# Recognition of the DisA DAC domain by a nanobody

A protein surface that mixes hydrocarbon, charge and exposed backbone poses a problem of compensation. A binder gains by shielding nonpolar side chains from water, but it pays for each polar group it buries without supplying a partner. The site considered here, on the DAC domain of the DNA integrity scanning protein DisA from Clostridium botulinum, presents this mixture to a nanobody of 117 residues.

Target sequence: DKELMNILKIMAPGTPLREGLENILRAKTGGLLILGDSDQILKLVDGGFKINSEYSPSYVYELAKMDGSIVLSSDLKKILCANAQLIPDSSIPTFETGTRHRTADRVAKQTGAIVIAISQRRNIITVYKGGIKYVLRDS

Starting binder sequence: QLQLVESGGGLVQAGGSMRLSCAASGSVSSYLMGWHRQAPGKQRELVAAIVGDLTHYDDSVKGRFTISRDNTKNTVYLQMNSLKVEDTAVYYCARPYGGSSPGSQYWGQGTQVTVSS

In silico complex, binder last:
Amino acid sequence: DKELMNILKIMAPGTPLREGLENILRAKTGGLLILGDSDQILKLVDGGFKINSEYSPSYVYELAKMDGSIVLSSDLKKILCANAQLIPDSSIPTFETGTRHRTADRVAKQTGAIVIAISQRRNIITVYKGGIKYVLRDS
Amino acid sequence: QLQLVESGGGLVQAGGSMRLSCAASGSVSSYLMGWHRQAPGKQRELVAAIVGDLTHYDDSVKGRFTISRDNTKNTVYLQMNSLKVEDTAVYYCARPYGGSSPGSQYWGQGTQVTVSS
Repeated sequence: DKELMNILKIMAPGTPLREGLENILRAKTGGLLILGDSDQILKLVDGGFKINSEYSPSYVYELAKMDGSIVLSSDLKKILCANAQLIPDSSIPTFETGTRHRTADRVAKQTGAIVIAISQRRNIITVYKGGIKYVLRDS
Repeated sequence: QLQLVESGGGLVQAGGSMRLSCAASGSVSSYLMGWHRQAPGKQRELVAAIVGDLTHYDDSVKGRFTISRDNTKNTVYLQMNSLKVEDTAVYYCARPYGGSSPGSQYWGQGTQVTVSS
């Protein structure tokens, strides 16, 4: 599937995005990231620090220590904001059990965006897109 | 309840320098800290941010302003050089709540900076 191949490409080991996610995992802080800056995505974003900084694995590592979410631009070159609340439509079904993962699943279904949840407890990275769920383990 | 108190503002001639301080009643060392400003009739905007050893600046102040932190004093600074009239604003320090309240920040009362030509 072309959609899955795109996800695997941007998440491949050695990419700046993958490096950032592994930094967050190593920090054991957990994380919630949404990839994209469409109007549909931005409508779900409440509050937070509107940074608009260049993306770097080190910066996203530090920002993930804050609660809430990190919003990356569609081209993955910018961190738009951090510490933001994501507010998806609660009527969207999800079988996930934790609040972070339930939010990620719903946002991905609602917007079609790639949403990434990082579990410190399970030491895994989960990627959501439109009902597709892909689990990454330590590289 | 975290308290943030800004100080150091005042009147300064264009081209001058000024240093603002933001004293926190609790730790700043592991938090994203931001300096924001609000000019008359404008929305509050992020000017500079610091998290860990990493800094970020709005393009309008890049090269002129420097954010720094002294973790032993729980204080964040904004060094402002080569000040311009358009830097005139109330400057606010902010820190995220942390914990389970994403989207919200603690704010200080603000300190006025006025740059005269």

All structures and binding effects described here are computed, and none is measured. Residues are numbered sequentially along each chain, without an antibody numbering scheme.

In the starting complex, binder residues L32, H36, P96 and Q105 gather around target F49, while V51, L54 and H56 of the binder's CDR2 loop meet target Y59. Binder G103, in CDR3, forms backbone-to-backbone hydrogen bonds with target G48 and N83. Every substitution is in the binder, and each mutant is made from and compared with the reference, the best design up to that point.

## A94Y

Our model suggests that A94Y severely hinders recognition of the target. The CDR3 alanine only grazes target F49, and with tyrosine in its place no reliable bound arrangement emerges. A phenol ring may need more room than this position offers: a light contact does not imply an empty pocket. The starting design remains the reference.

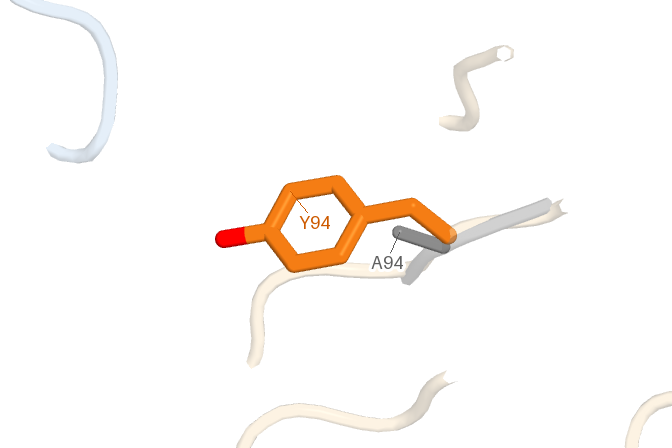
A94Y is shown with the old binder laid onto the new pose, the old side chain gray and the new one orange; target residues, blue in close-ups, are here too distant to be drawn. Each close-up shows one of several predicted models, with close polar atoms joined by dashes; only those that persist from model to model count as bonds in the text.

## S101H

Under S101H, the predicted affinity moves upward. The serine, in CDR3, has no persistent contact with the target, whereas histidine just reaches target D67. An imidazole could offer a favorable polar interaction near a carboxylate, although so faint a contact does not establish the cause. S101H is carried forward.

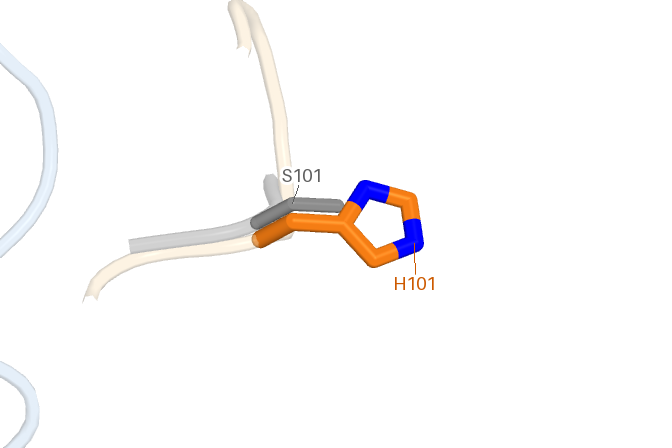
S101H is shown with no target residue near enough to be drawn.

## H56N

Set against the reference, H56N is computed to bind less well. The CDR2 histidine hydrogen-bonds to the backbone of target I51 and rests against target I51, S53 and Y59. Asparagine preserves the hydrogen bond but retains only the packing against S53.

Elsewhere, binder L46 shifts from target I51 to F49, and binder L32 loses target L63. In this setting the ring apparently supplies a fit that the smaller amide cannot match. The reference keeps H56.

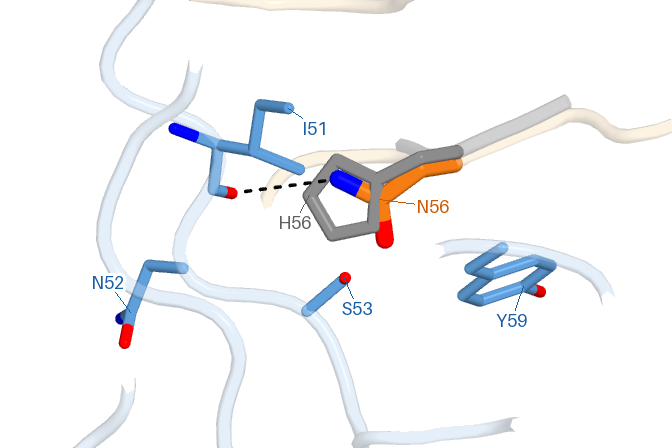
H56N is shown with target I51, N52, S53 and Y59.

## G52S and L54V

The paired change of G52S and L54V probably hurts predicted binding. Both positions lie in CDR2. Glycine 52 brushes target E62, and serine adds only a marginal contact with target K65. Valine 54 keeps the leucine's contacts with target Y59 and E62 but falls short of S58, and binder P102 loses target D67.

Reduced packing or the loss of glycine's backbone freedom could be responsible, but this mutant cannot separate them. The pair is set aside.

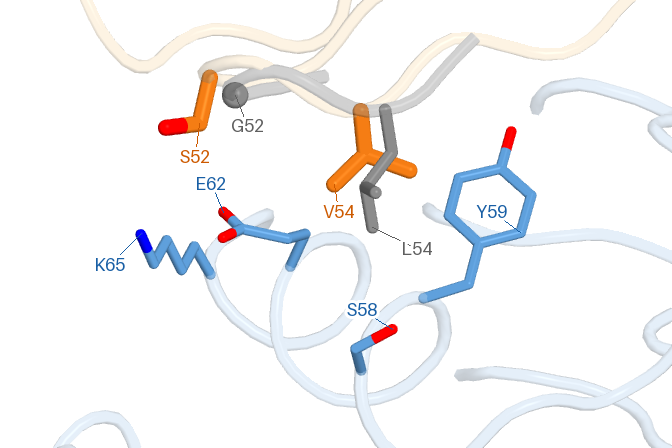
G52S and L54V are shown with target S58, Y59, E62 and K65.

## H56N and P96N

In the mutant carrying H56N and P96N, the binder's modelled hold on the target is far weaker. In the reference, binder H56 bonds to the target I51 backbone, and P96 in CDR3 lies against target F49 and N83. The mutant cannot be placed with confidence.

Because H56N alone is less damaging, P96N likely adds to the harm, perhaps by exchanging a rigid, nonpolar ring for a flexible, polar residue beside an aromatic group. The reference stands.

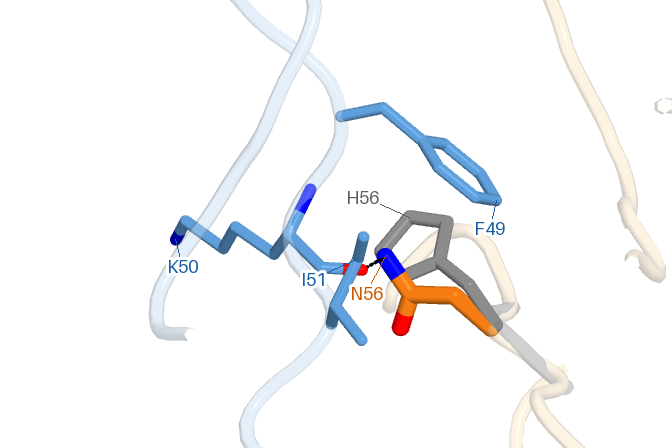
H56N is shown with target F49, K50 and I51, with the old binder laid onto the new pose.

## L32V and S104T

Once L32V and S104T are introduced, the predicted interaction weakens. Leucine 32, in CDR1, spans a hydrophobic patch formed by target F49, L63 and M66. Valine, shorter by one carbon, no longer reaches L63. At CDR3 position 104, serine and threonine alike only skim target N83.

Among other shifts, binder H36 loses target F49 while binder L46 gains it. Poorer coverage of the patch is a plausible explanation, though an effect of S104T is not excluded. Neither substitution is kept.

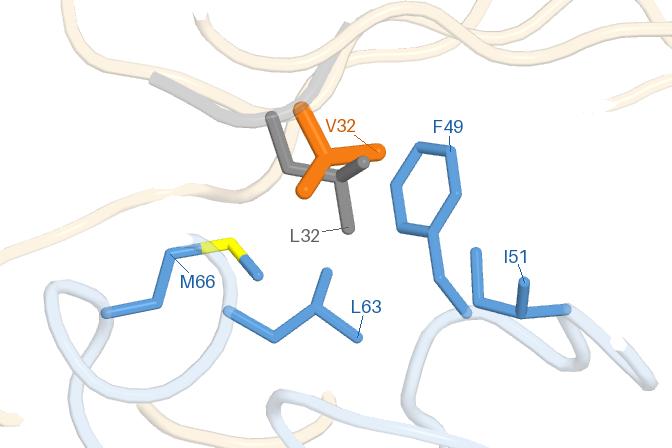
L32V is shown with target F49, I51, L63 and M66.

## L32W and P102T

The model suggests that L32W with P102T greatly impairs recognition. The original leucine covers target F49, L63 and M66, and the CDR3 proline sits against target D67, G68 and Q85. The mutant gives no dependable structure from which to read new contacts. Tryptophan may overfill the patch, threonine may loosen the loop beside binder G103, or both may happen. The reference is unchanged.

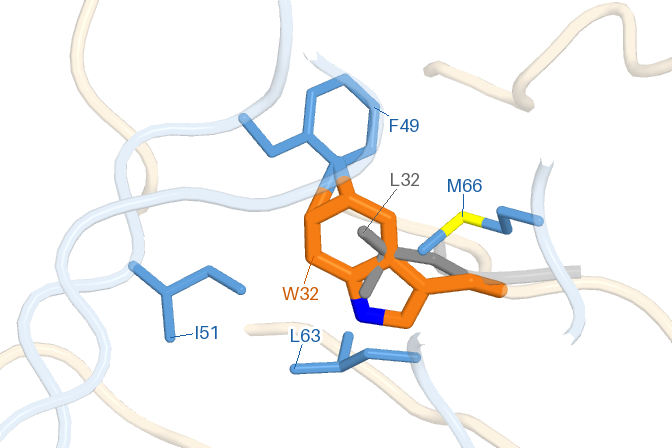
L32W is shown with target F49, I51, L63 and M66.

## L54V and S104K

With L54V and S104K, the computed affinity rises. Leucine 54 contacts target S58, Y59 and E62, whereas valine retains only Y59. Lysine 104, like the serine before it, makes glancing contact with target N83.

These contacts do not explain the gain. Lysine might be attracted at longer range to acidic target residues such as D46, but its contribution is not isolated. Both substitutions enter the reference.

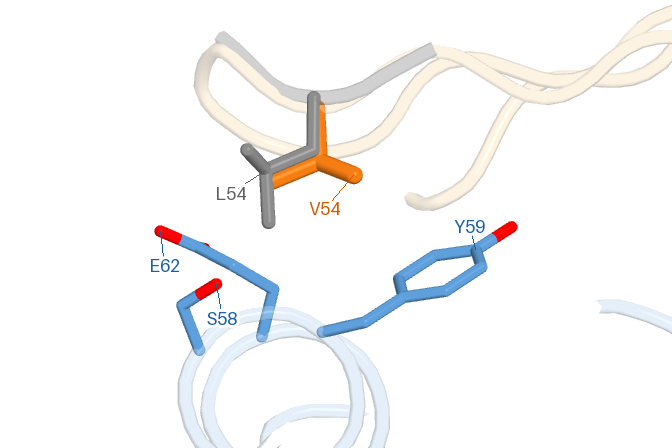
L54V is shown with target S58, Y59 and E62.

## S100Y and K104H

Compared with the reference, the mutant with S100Y and K104H is predicted to bind far less well. Both CDR3 positions start at the fringe of the interface, S100 near target D67 and K104 near target N83. After substitution, the binding geometry is uncertain. Added bulk at 100 or lost positive charge at 104 could matter, but the sparse contacts settle nothing. S100 and K104 stay.

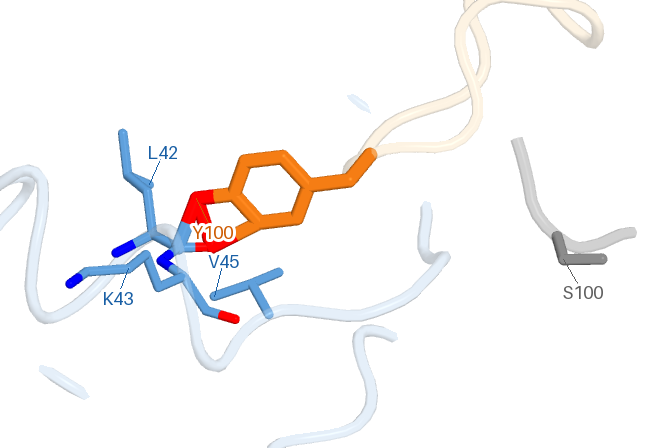
S100Y is shown with target L42, K43 and V45, with the old binder laid onto the new pose.

## M33V

The M33V substitution is roughly neutral for predicted binding. The CDR1 methionine scarcely meets target F49, and valine makes no consistent target contact, so there seems to be little interaction to lose. The reference retains methionine.

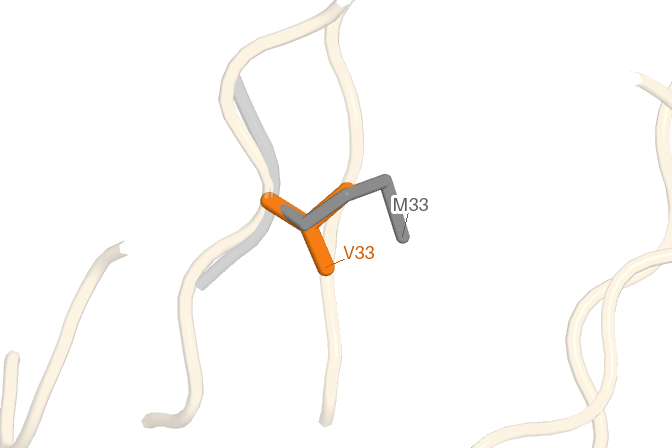
M33V is shown with no target residue close enough to appear.

## H56I and P96L

In the mutant with H56I and P96L, the binder's hold is expected to be much weaker. Isoleucine cannot reproduce the histidine's side-chain hydrogen bond to the target I51 backbone, and leucine replaces a proline that fits against target F49, M66 and N83. No well-defined complex results.

Both polar and nonpolar replacements of binder P96 thus accompany large losses. This suggests that proline's shape matters, although position 56 also changes each time. The pair is discarded.

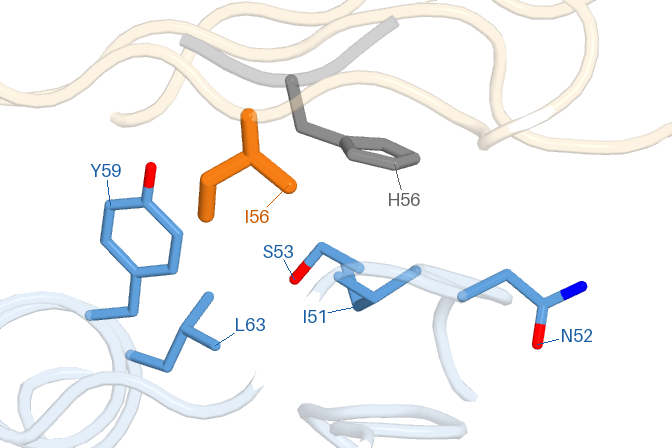
H56I is shown with target I51, N52, S53, Y59 and L63.

## H56N and Q105L

Once H56N and Q105L are introduced, the modelled interaction strengthens. Asparagine 56 lies against target S53 and Y59, giving up the histidine's hydrogen bond and packing with target I51. Leucine 105, in CDR3, contacts target G48 and F49 just as the reference's glutamine does, and binder L46 gains contact with target F49.

Since H56N alone is unfavorable in an earlier reference, Q105L is the likelier source of the gain. Leucine can cover an aromatic ring without the cost of stripping water from an amide. The background differs, however, so this remains an inference. Both substitutions are carried forward.

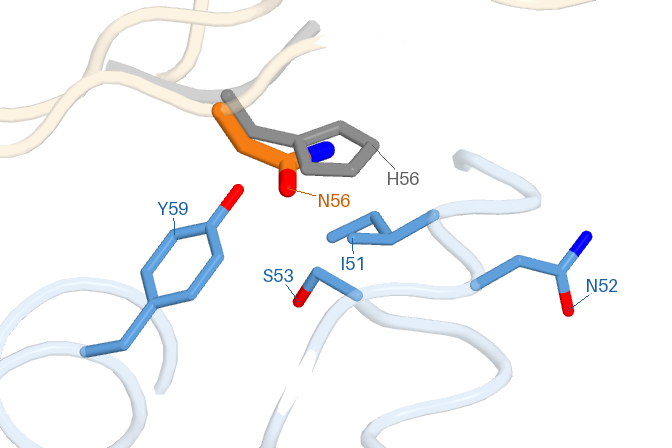
H56N is shown beside target I51, N52, S53 and Y59.

## L105F

Our model suggests that L105F strongly hinders recognition. Leucine fits against target G48 and F49, whereas phenylalanine leaves the binder without a trustworthy placement. Both side chains are hydrophobic, so size or shape is the probable cause: a broad, rigid ring may not settle so close to the target backbone. L105 is retained.

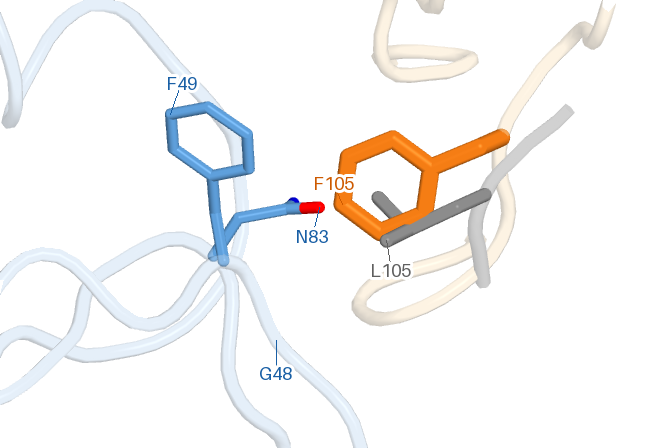
L105F is shown with target G48, F49 and N83.

## L32F and D53N

Under L32F and D53N, the predicted affinity falls steeply. Phenylalanine 32 keeps target F49, L63 and M66 and extends to I51 and Y59. CDR2 position 53 loses its charge but stays in light contact with target E62.

Although binder A94 gains target F49, binder L46, V51 and P96 lose target F49, Y59 and N83, respectively. The larger ring may make its new contacts by displacing its neighbors, though D53N could share responsibility. Neither is adopted.

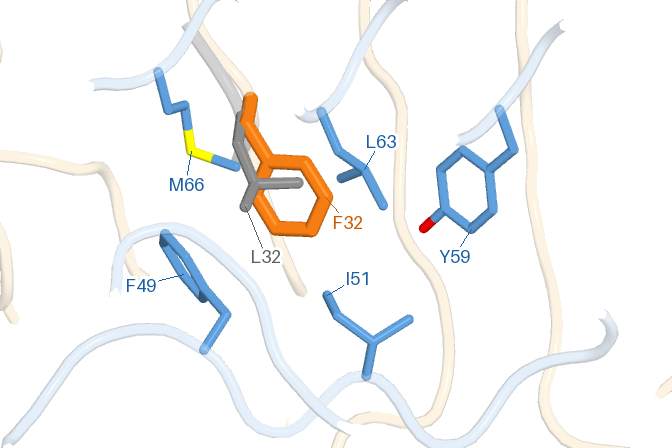
L32F is shown with target F49, I51, Y59, L63 and M66.

## V54L

Relative to the reference, V54L gives about the same computed binding. The restored leucine keeps target Y59 and regains S58, and a backbone hydrogen bond appears between binder S100 and target D67. These additions bring no clear advantage, suggesting that either aliphatic residue serves here. Valine remains.

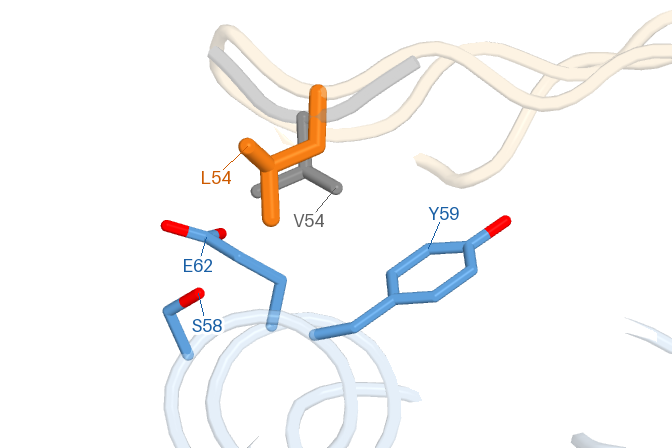
V54L is shown with target S58, Y59 and E62.

## The resulting design

The best design overall combines L54V, H56N, S101H, S104K and Q105L. It is predicted to bind far better than the start, and its interface is modelled with confidence.

Final binder sequence: QLQLVESGGGLVQAGGSMRLSCAASGSVSSYLMGWHRQAPGKQRELVAAIVGDVTNYDDSVKGRFTISRDNTKNTVYLQMNSLKVEDTAVYYCARPYGGSHPGKLYWGQGTQVTVSS

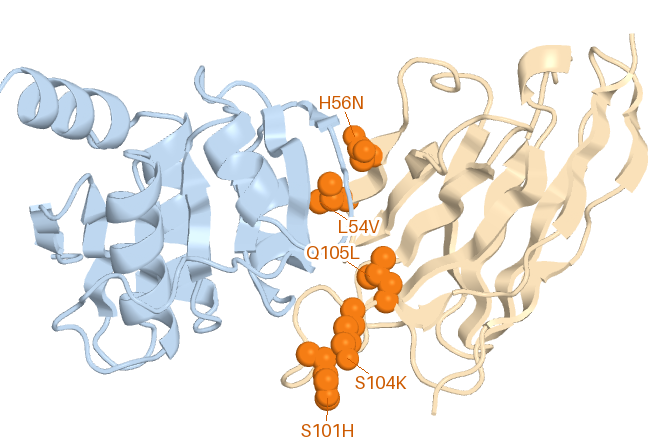
The whole final complex is shown with the target pale blue, the binder pale orange and the side chains that differ from the start as orange spheres.

## What the target asks of a binder

The predictions favor a closely fitted, largely nonpolar surround for target F49, supplied by binder L32, H36, L46, P96 and L105. Leucine suits positions 32 and 105, and at 32 it also reaches target L63 and M66. The favored designs keep the prolines at 96 and 102, along with G103, whose backbone bonds to target G48 and N83.

Around target Y59, the predictions favor aliphatic residues at binder positions 51 and 54, with valine or leucine acceptable at 54. Histidine is preferred to asparagine at 56 when that position changes alone, but asparagine is accommodated alongside L105. At the binder's periphery, histidine is favored at 101, and lysine less certainly at 104.

The main things to avoid are large aromatic side chains at binder positions 94 and 105. Paired substitutions also argue against shortening or enlarging L32, replacing either proline, or combining S100Y with K104H. Near target F49, the predictions favor hydrophobic groups that fit over those that merely offer more surface.